The target is a Uma2 family endonuclease from Larkinella.

Target sequence: METPTISQYELERGKPMPSKNHAIIQSRLIIAFAKLTGDRFTILSEISVDLPTGGVVPDIALYPPTSYEAFNDEVEMTTPPLCAIEIISPSQNNQQFIKKAENYFKAGTRSCWVVDPVFRQIHVFDSPEQYQTFQAGREDTLIDRVMDIRLSLQEIFK

Starting binder sequence: GFEKIKELYKEVLELKEEGDLEEAYEVAIELIEELMSKVDKDDDIYKAAKFRKKNLIETRESGLLTFDMIISAVKEVMGLVKELENQ

Backbone model:
Amino acid sequence: METPTISQYELERGKPMPSKNHAIIQSRLIIAFAKLTGDRFTILSEISVDLPTGGVVPDIALYPPTSYEAFNDEVEMTTPPLCAIEIISPSQNNQQFIKKAENYFKAGTRSCWVVDPVFRQIHVFDSPEQYQTFQAGREDTLIDRVMDIRLSLQEIFK
Amino acid sequence: GFEKIKELYKEVLELKEEGDLEEAYEVAIELIEELMSKVDKDDDIYKAAKFRKKNLIETRESGLLTFDMIISAVKEVMGLVKELENQ
Repeated sequence: METPTISQYELERGKPMPSKNHAIIQSRLIIAFAKLTGDRFTILSEISVDLPTGGVVPDIALYPPTSYEAFNDEVEMTTPPLCAIEIISPSQNNQQFIKKAENYFKAGTRSCWVVDPVFRQIHVFDSPEQYQTFQAGREDTLIDRVMDIRLSLQEIFK
Repeated sequence: GFEKIKELYKEVLELKEEGDLEEAYEVAIELIEELMSKVDKDDDIYKAAKFRKKNLIETRESGLLTFDMIISAVKEVMGLVKELENQ
């Protein structure tokens, strides 16, 4: 039995194409961040980030406030995000995200979220090995104390 | 090798088709533990399996467990087994 071939998208971005549920959750998280954080962060999606351990493309990245500059654009960020959000797709395993979390923290990222759509869970890391798990149906509110974010799980996983 | 894990995977699929959630869960936990016994605890594969085992147990304890969650967990573990077979 042959394994599926890797798409051109996966080859270029180092991650699979988003599924329907991945895209829904990503959009809901971006909307939630915009409502909850105001001007505290610039919210970026699908941005290339050049970490010391190699390039990554987080699903969502929270950065210190920055502005759109027509004549001063960046193809990739050379600084790590304050918070990186990774959404698990059906073809991925959590080993990949454990390694990503380590690399984010080594580079100076302060918080990392790993979102599991099947379990309706968000794992919030404040270091490579310390995390708290929030699950829809068990908790109502996710709390990230490092980023000072309080988020409704039901609004994300409805 | 990994023959026992592959047999446990087939058993989980059969138990899903039979509608036996609790037995499918128990066999899934056994499957994950079997993989964990075959790799060093410092290995990233061990850590990934342990992470999923904890999630599955906590989900069951909360009364939220579904067949889709069990199948997702064991499929993830079978992907880890495939990575080990290719080393």

All structures and binding outcomes here were computed, not measured.

The first trial, p.Ala48Thr in the binder's helix 3, was predicted to be tolerated, with little change. Alanine had rested against target Gln95 and hydrogen-bonded through the backbone to Asn94, whereas threonine, which adds a hydroxyl and a methyl, bonded to Gln96. With contacts traded for no clear gain, the starting design remained the reference, the best design so far.

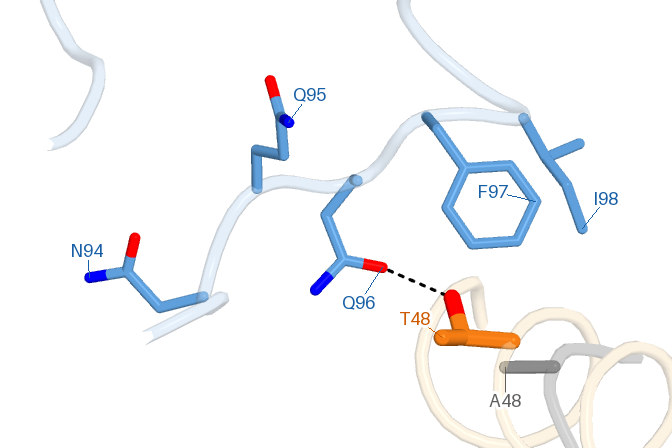
The p.Ala48Thr replacement beside target Asn94 to Ile98, with the old side chain gray, the new one orange and target residues blue. In every panel, a dashed line is a polar contact in that particular model; some don't hold up in repeat predictions, and the text doesn't count them.

Combining p.Arg52His in helix 3 with p.Met69Asp in helix 4 made predicted binding far weaker. Arg52 had formed a salt bridge with target Asp116, and both original residues had leaned on Phe119. The binder now adopted a different pose, with His52 against target Ala107 and Asp69 paired with Arg110. Either replacement could have unsettled the original arrangement.

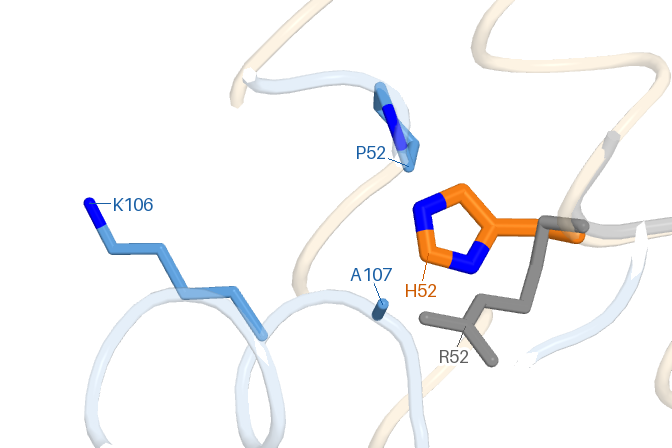
The p.Arg52His replacement near target Pro52, Lys106 and Ala107, with the old binder laid onto the new pose.

With p.Ile45Leu in helix 3, predicted binding hardly moved. Leucine sat more snugly against target Gln95, which isoleucine had only grazed, but more grease against a polar residue apparently offered little. The reference stood.

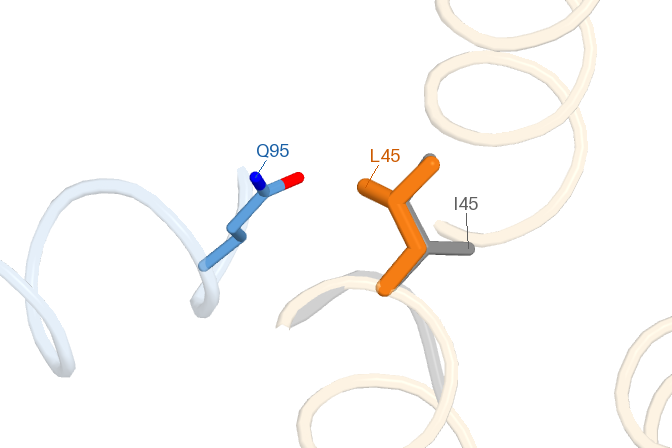
The p.Ile45Leu replacement beside target Gln95.

Next, p.Glu76His in helix 4 outperformed the reference in silico and took its place. Glutamate had nestled against target Asn93 and Asn94, hydrogen-bonding to the latter, while histidine only brushed Ile88, Gln92, Asn93 and Gln95. These lighter contacts do not explain the gain, though this loop may prefer a largely neutral polar ring to a negative charge.

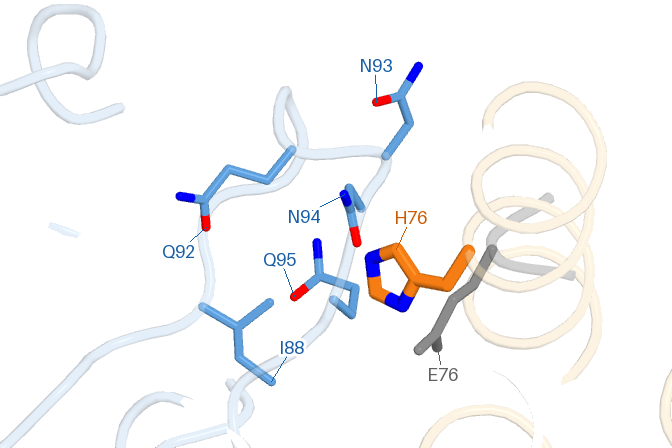
The p.Glu76His replacement near target Ile88 and Gln92 to Gln95.

The helix 3 replacement p.Arg52Tyr was predicted to be tolerated but brought no advance, and was set aside. Arginine's salt bridge to target Asp116 gave way to faint contact between the tyrosine ring and Gln95 and Phe97. The bridge therefore seemed dispensable, at least with an aromatic residue in its place.

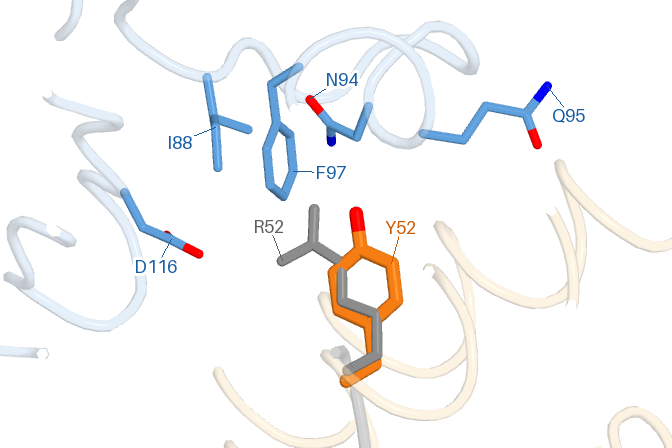
The p.Arg52Tyr replacement among target Ile88, Gln95, Phe97 and Asp116.

Tried with His76 present, p.Ala48Thr was predicted to be advantageous and joined the reference. Alanine now only skimmed target Gln95, while the larger threonine reached lightly along Gln95, Gln96, Phe97 and Ile98. Elsewhere, binder Lys47 settled against target Ile98, Ala73 against Phe119 and His76 against Phe97. Better seating on these hydrophobic residues may explain the gain, and the contrast with the first trial shows how a replacement can depend on its surroundings.

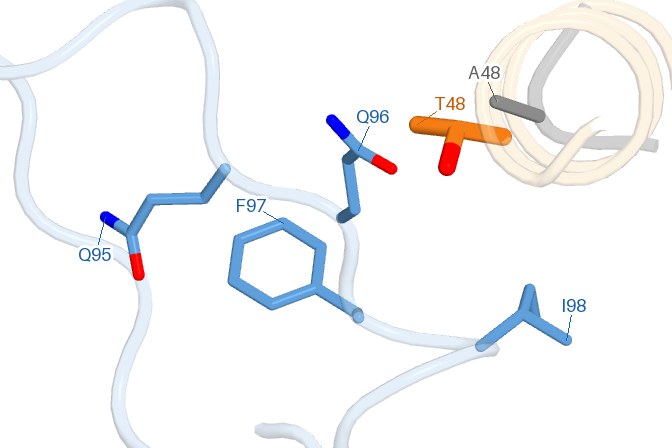
The p.Ala48Thr replacement alongside target Gln95, Gln96, Phe97 and Ile98.

Reversing a charge in helix 4 with p.Lys82Glu left predicted binding about the same. Lysine had no stable partner, and glutamate merely approached target Thr3, so the position appeared peripheral in this design. Lysine stayed.

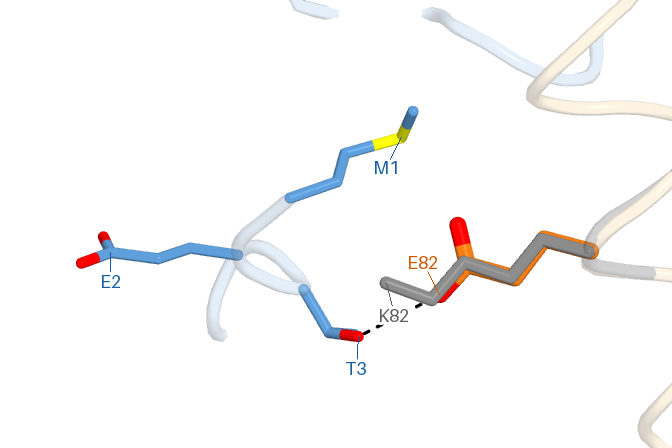
The p.Lys82Glu replacement near target Met1, Glu2 and Thr3.

Pairing p.Glu58Gly in helix 3 with p.Lys82Glu was predicted to be severely damaging. Glu58 had lightly touched target Thr133 and Arg138, but neither new residue held a contact. The pose shifted, and binder Thr59, Ser62 and Leu64 lost interactions with target Gln135, Arg138 and Gly137, respectively. Since p.Lys82Glu alone was tolerated, glycine was the likely cause, perhaps by loosening the helix and removing a negative charge near Arg138.

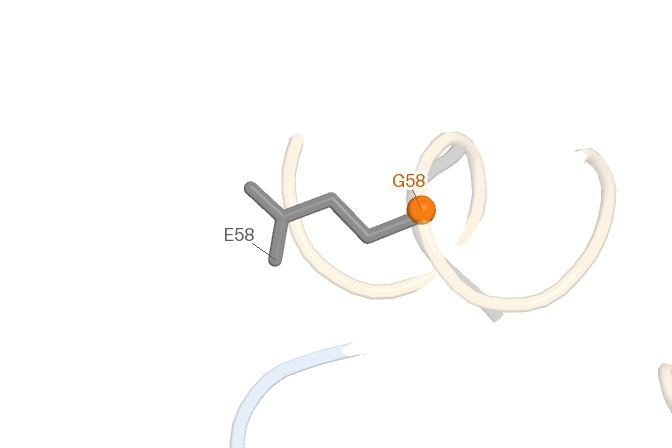
The p.Glu58Gly replacement, with the old binder laid onto the new pose and no target residue close enough to draw.

The variant carrying p.Phe51Gly in helix 3 underperformed the reference by a wide margin in silico. Phenylalanine had lain against target Ile98, His123 and Tyr131, and without it the binder could not be placed reliably. The ring probably anchored the interface on this hydrophobic and aromatic patch, although glycine may also have destabilized the helix.

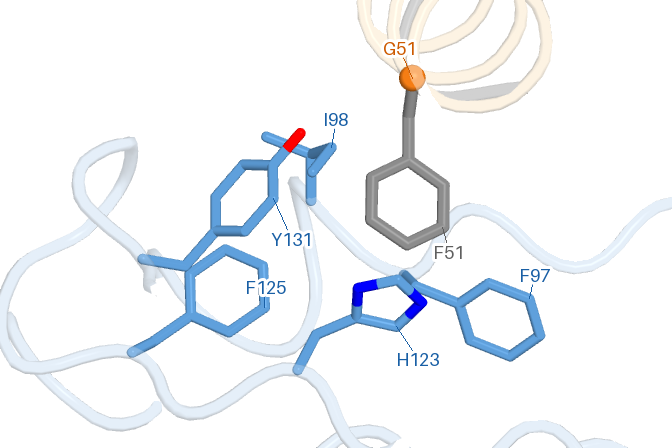
The p.Phe51Gly replacement near target Phe97, Ile98, His123, Phe125 and Tyr131, with the variant laid onto the earlier pose.

Together, p.Met69Glu and p.Gly79Ala in helix 4 gave weaker predicted binding. Methionine had covered target Val118 and Phe119, while glutamate kept only Phe119. Alanine pressed more closely than glycine on Asn93 and Asn94. A charge on a greasy patch is a plausible liability, consistent with the Asp69 variant, but crowding at position 79 could also have contributed.

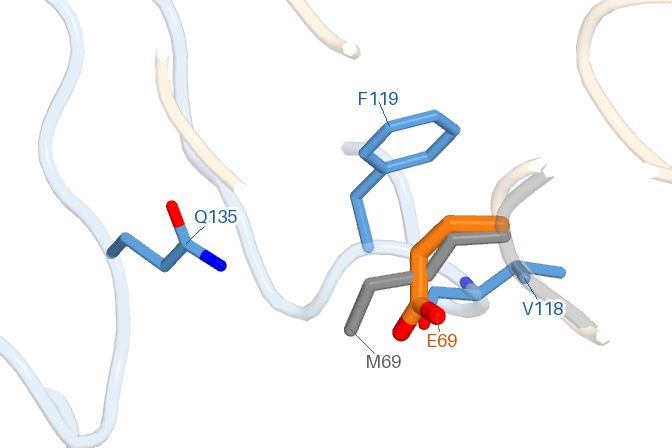
The p.Met69Glu replacement near target Val118, Phe119 and Gln135.

In helix 4, p.His76Leu was predicted to be damaging. In the current reference, histidine rested against target Asn94 and Phe97 and hydrogen-bonded to the backbone of Gln95. Leucine, whose side chain cannot make such a bond, only grazed Asn93. Since histidine had also bettered glutamate, its combination of a flat ring and polar atoms seemed to suit the site, and it was kept.

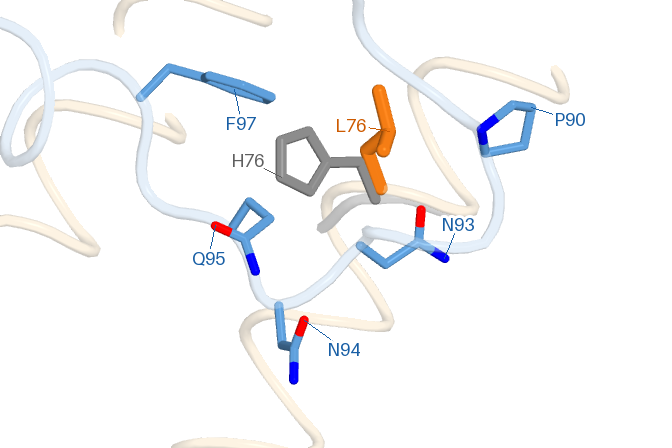
The p.His76Leu replacement near target Pro90, Asn93, Asn94, Gln95 and Phe97.

The helix 3 pair p.Arg52Leu and p.Asn55Arg underperformed badly in silico. Leu52 found no lasting partner. Arg55 took over the salt bridge to target Asp116 and extended asparagine's contact with Phe119 to Gln121 and His123. However, binder Thr59, Ser62 and Leu64 lost some of their hold on target Gln135 to Arg138. The bulky arginine may have pried that edge away, though the two replacements were not separated.

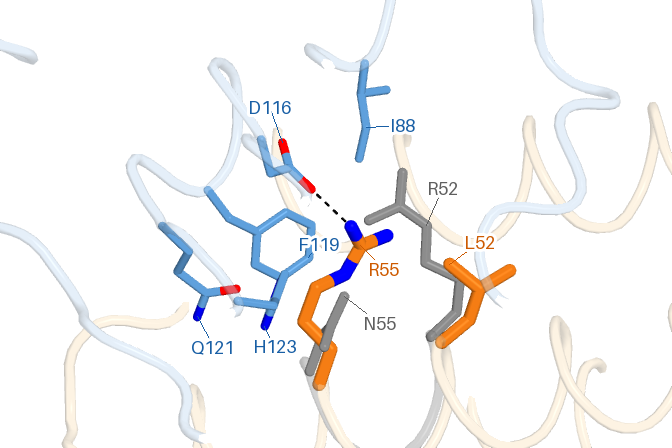
The p.Asn55Arg and p.Arg52Leu replacements near target Ile88, Asp116, Phe119, Gln121 and His123.

Predicted binding was essentially unchanged by p.Ser62Ala at the end of helix 3. Both small residues lay against target Arg138, suggesting that the hydroxyl mattered little. The reference kept serine.

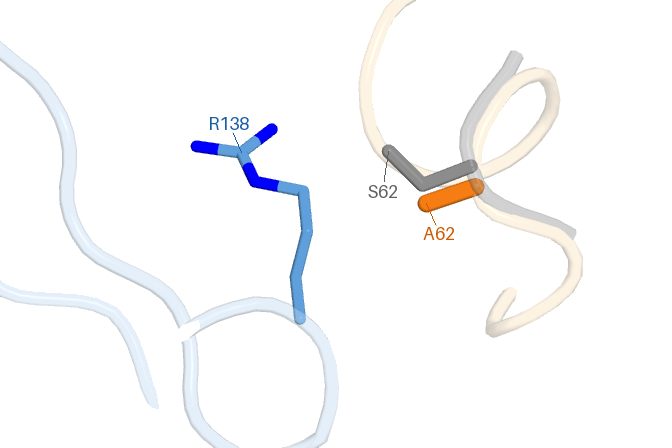
The p.Ser62Ala replacement beside target Arg138.

On its own, p.Asn55Ser in helix 3 was predicted to be tolerated, with no clear gain. The shorter serine preserved asparagine's contact with target Phe119 and added a hydrogen bond to Gln121, while binder Phe51 reached Phe97. A small polar residue seemed to fit, but the reference was unchanged.

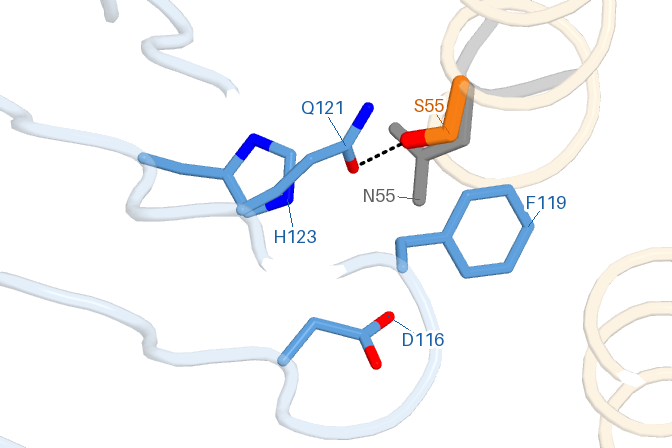
The p.Asn55Ser replacement near target Asp116, Phe119, Gln121 and His123.

Trimming a helix 3 side chain with p.Lys47Ala made little difference in silico and was not adopted. Alanine still met target Ile98 but gave up lysine's salt bridge to Glu129. That pairing was probably worth little, as is common when water competes for the charges.

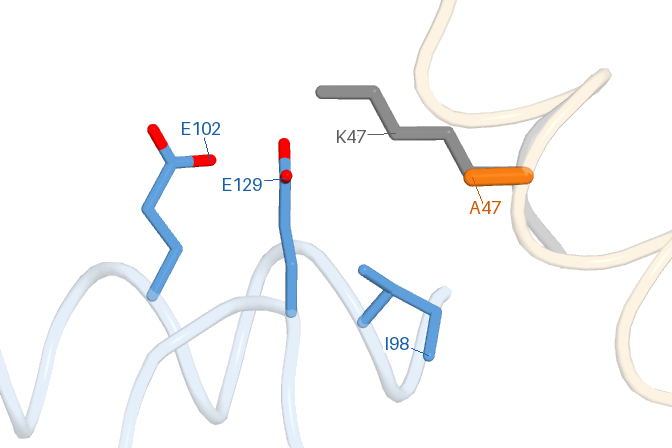
The p.Lys47Ala replacement near target Ile98, Glu102 and Glu129.

Early in helix 3, p.Asp44Tyr performed on a par with the reference in silico. Aspartate had touched target Lys99 while sitting near the like charge of Glu102. Tyrosine lay against both and hydrogen-bonded to Glu102. Relief from repulsion may have been offset by losing a negative charge near Lys99, and aspartate stayed.

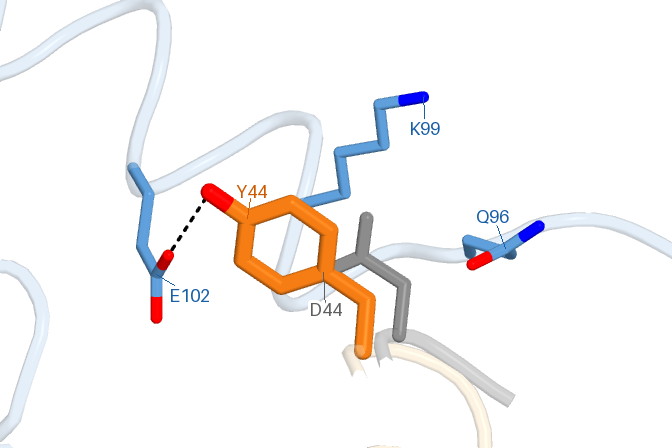
The p.Asp44Tyr replacement near target Gln96, Lys99 and Glu102.

Predicted binding was much weaker with p.Ser72Leu and p.Lys82His in helix 4. Serine had sat against target Val118, and leucine also reached Pro90 and Phe119, while neighboring binder Ala73 lost its contact with Phe119. Position 82 had no stable partner before or after. Leucine may have been too bulky for the gap, although its effect was not isolated.

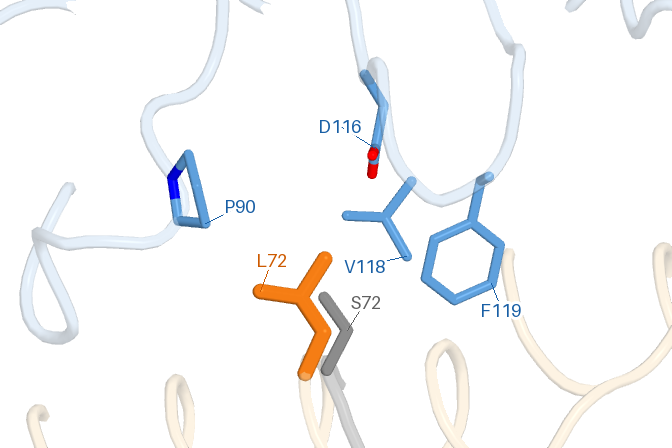
The p.Ser72Leu replacement near target Pro90, Asp116, Val118 and Phe119.

In helix 3, p.Arg52Phe with p.Asn55Ser was predicted to be advantageous and became the reference. Phenylalanine exchanged arginine's salt bridge to target Asp116 for contact with Phe97, which binder Phe51 also reached. Serine again touched Phe119 and bonded to Gln121. Because serine alone had been neutral, the gain probably required Phe52, by itself or in partnership. Its ring may have met Phe97 better than tyrosine's had, though tyrosine was tried in an earlier reference.

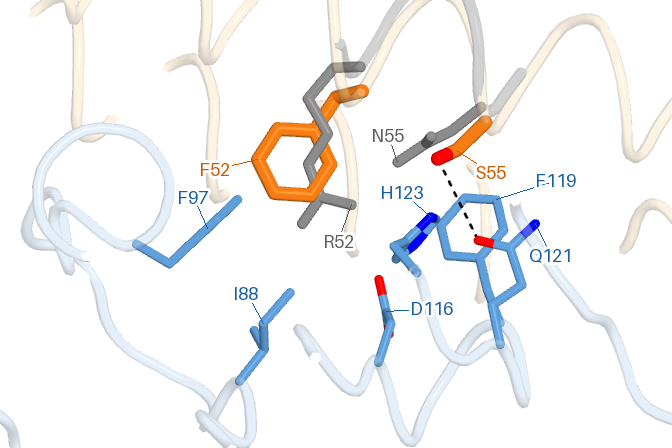
The p.Asn55Ser and p.Arg52Phe replacements near target Ile88, Phe97, Asp116, Phe119, Gln121 and His123.

This was the best design overall, carrying p.Ala48Thr, p.Arg52Phe, p.Asn55Ser and p.Glu76His. Its interface was confidently modelled, and its predicted binding was far stronger than at the start.

Final binder sequence: GFEKIKELYKEVLELKEEGDLEEAYEVAIELIEELMSKVDKDDDIYKTAKFFKKSLIETRESGLLTFDMIISAVKHVMGLVKELENQ

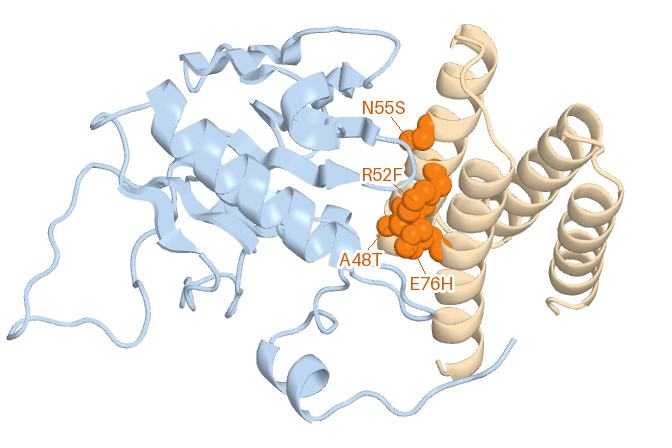
The final complex, with the target pale blue, the binder pale orange and side chains that differ from the start as orange spheres.

For this target, the predictions favor aromatic and hydrophobic contact supported by small polar residues. Binder Phe51 covers target Phe97, Ile98, His123 and Tyr131, with Thr48 and Phe52 joining it on Phe97. Binder Leu56, Met69 and Ala73 supply nonpolar surface for target Phe119, and Met69 and the small Ser72 meet Val118. Binder Ser55 and Thr59 offer hydroxyls to target Gln121, with Thr59 also bonding to Gln135, while Glu58 pairs with Arg138 and Leu64 lies alongside. Histidine is preferred to glutamate or leucine at position 76, although its final contacts do not show why.

Binder positions 44, 45, 47, 62 and 82 appear more forgiving, and the salt bridges to target Asp116 and Glu129 seem expendable. The predictions argue against glycine at 51 and probably at 58. More tentatively, since these came in paired replacements, they disfavor acidic residues at 69 and bulky ones at 55 or 72.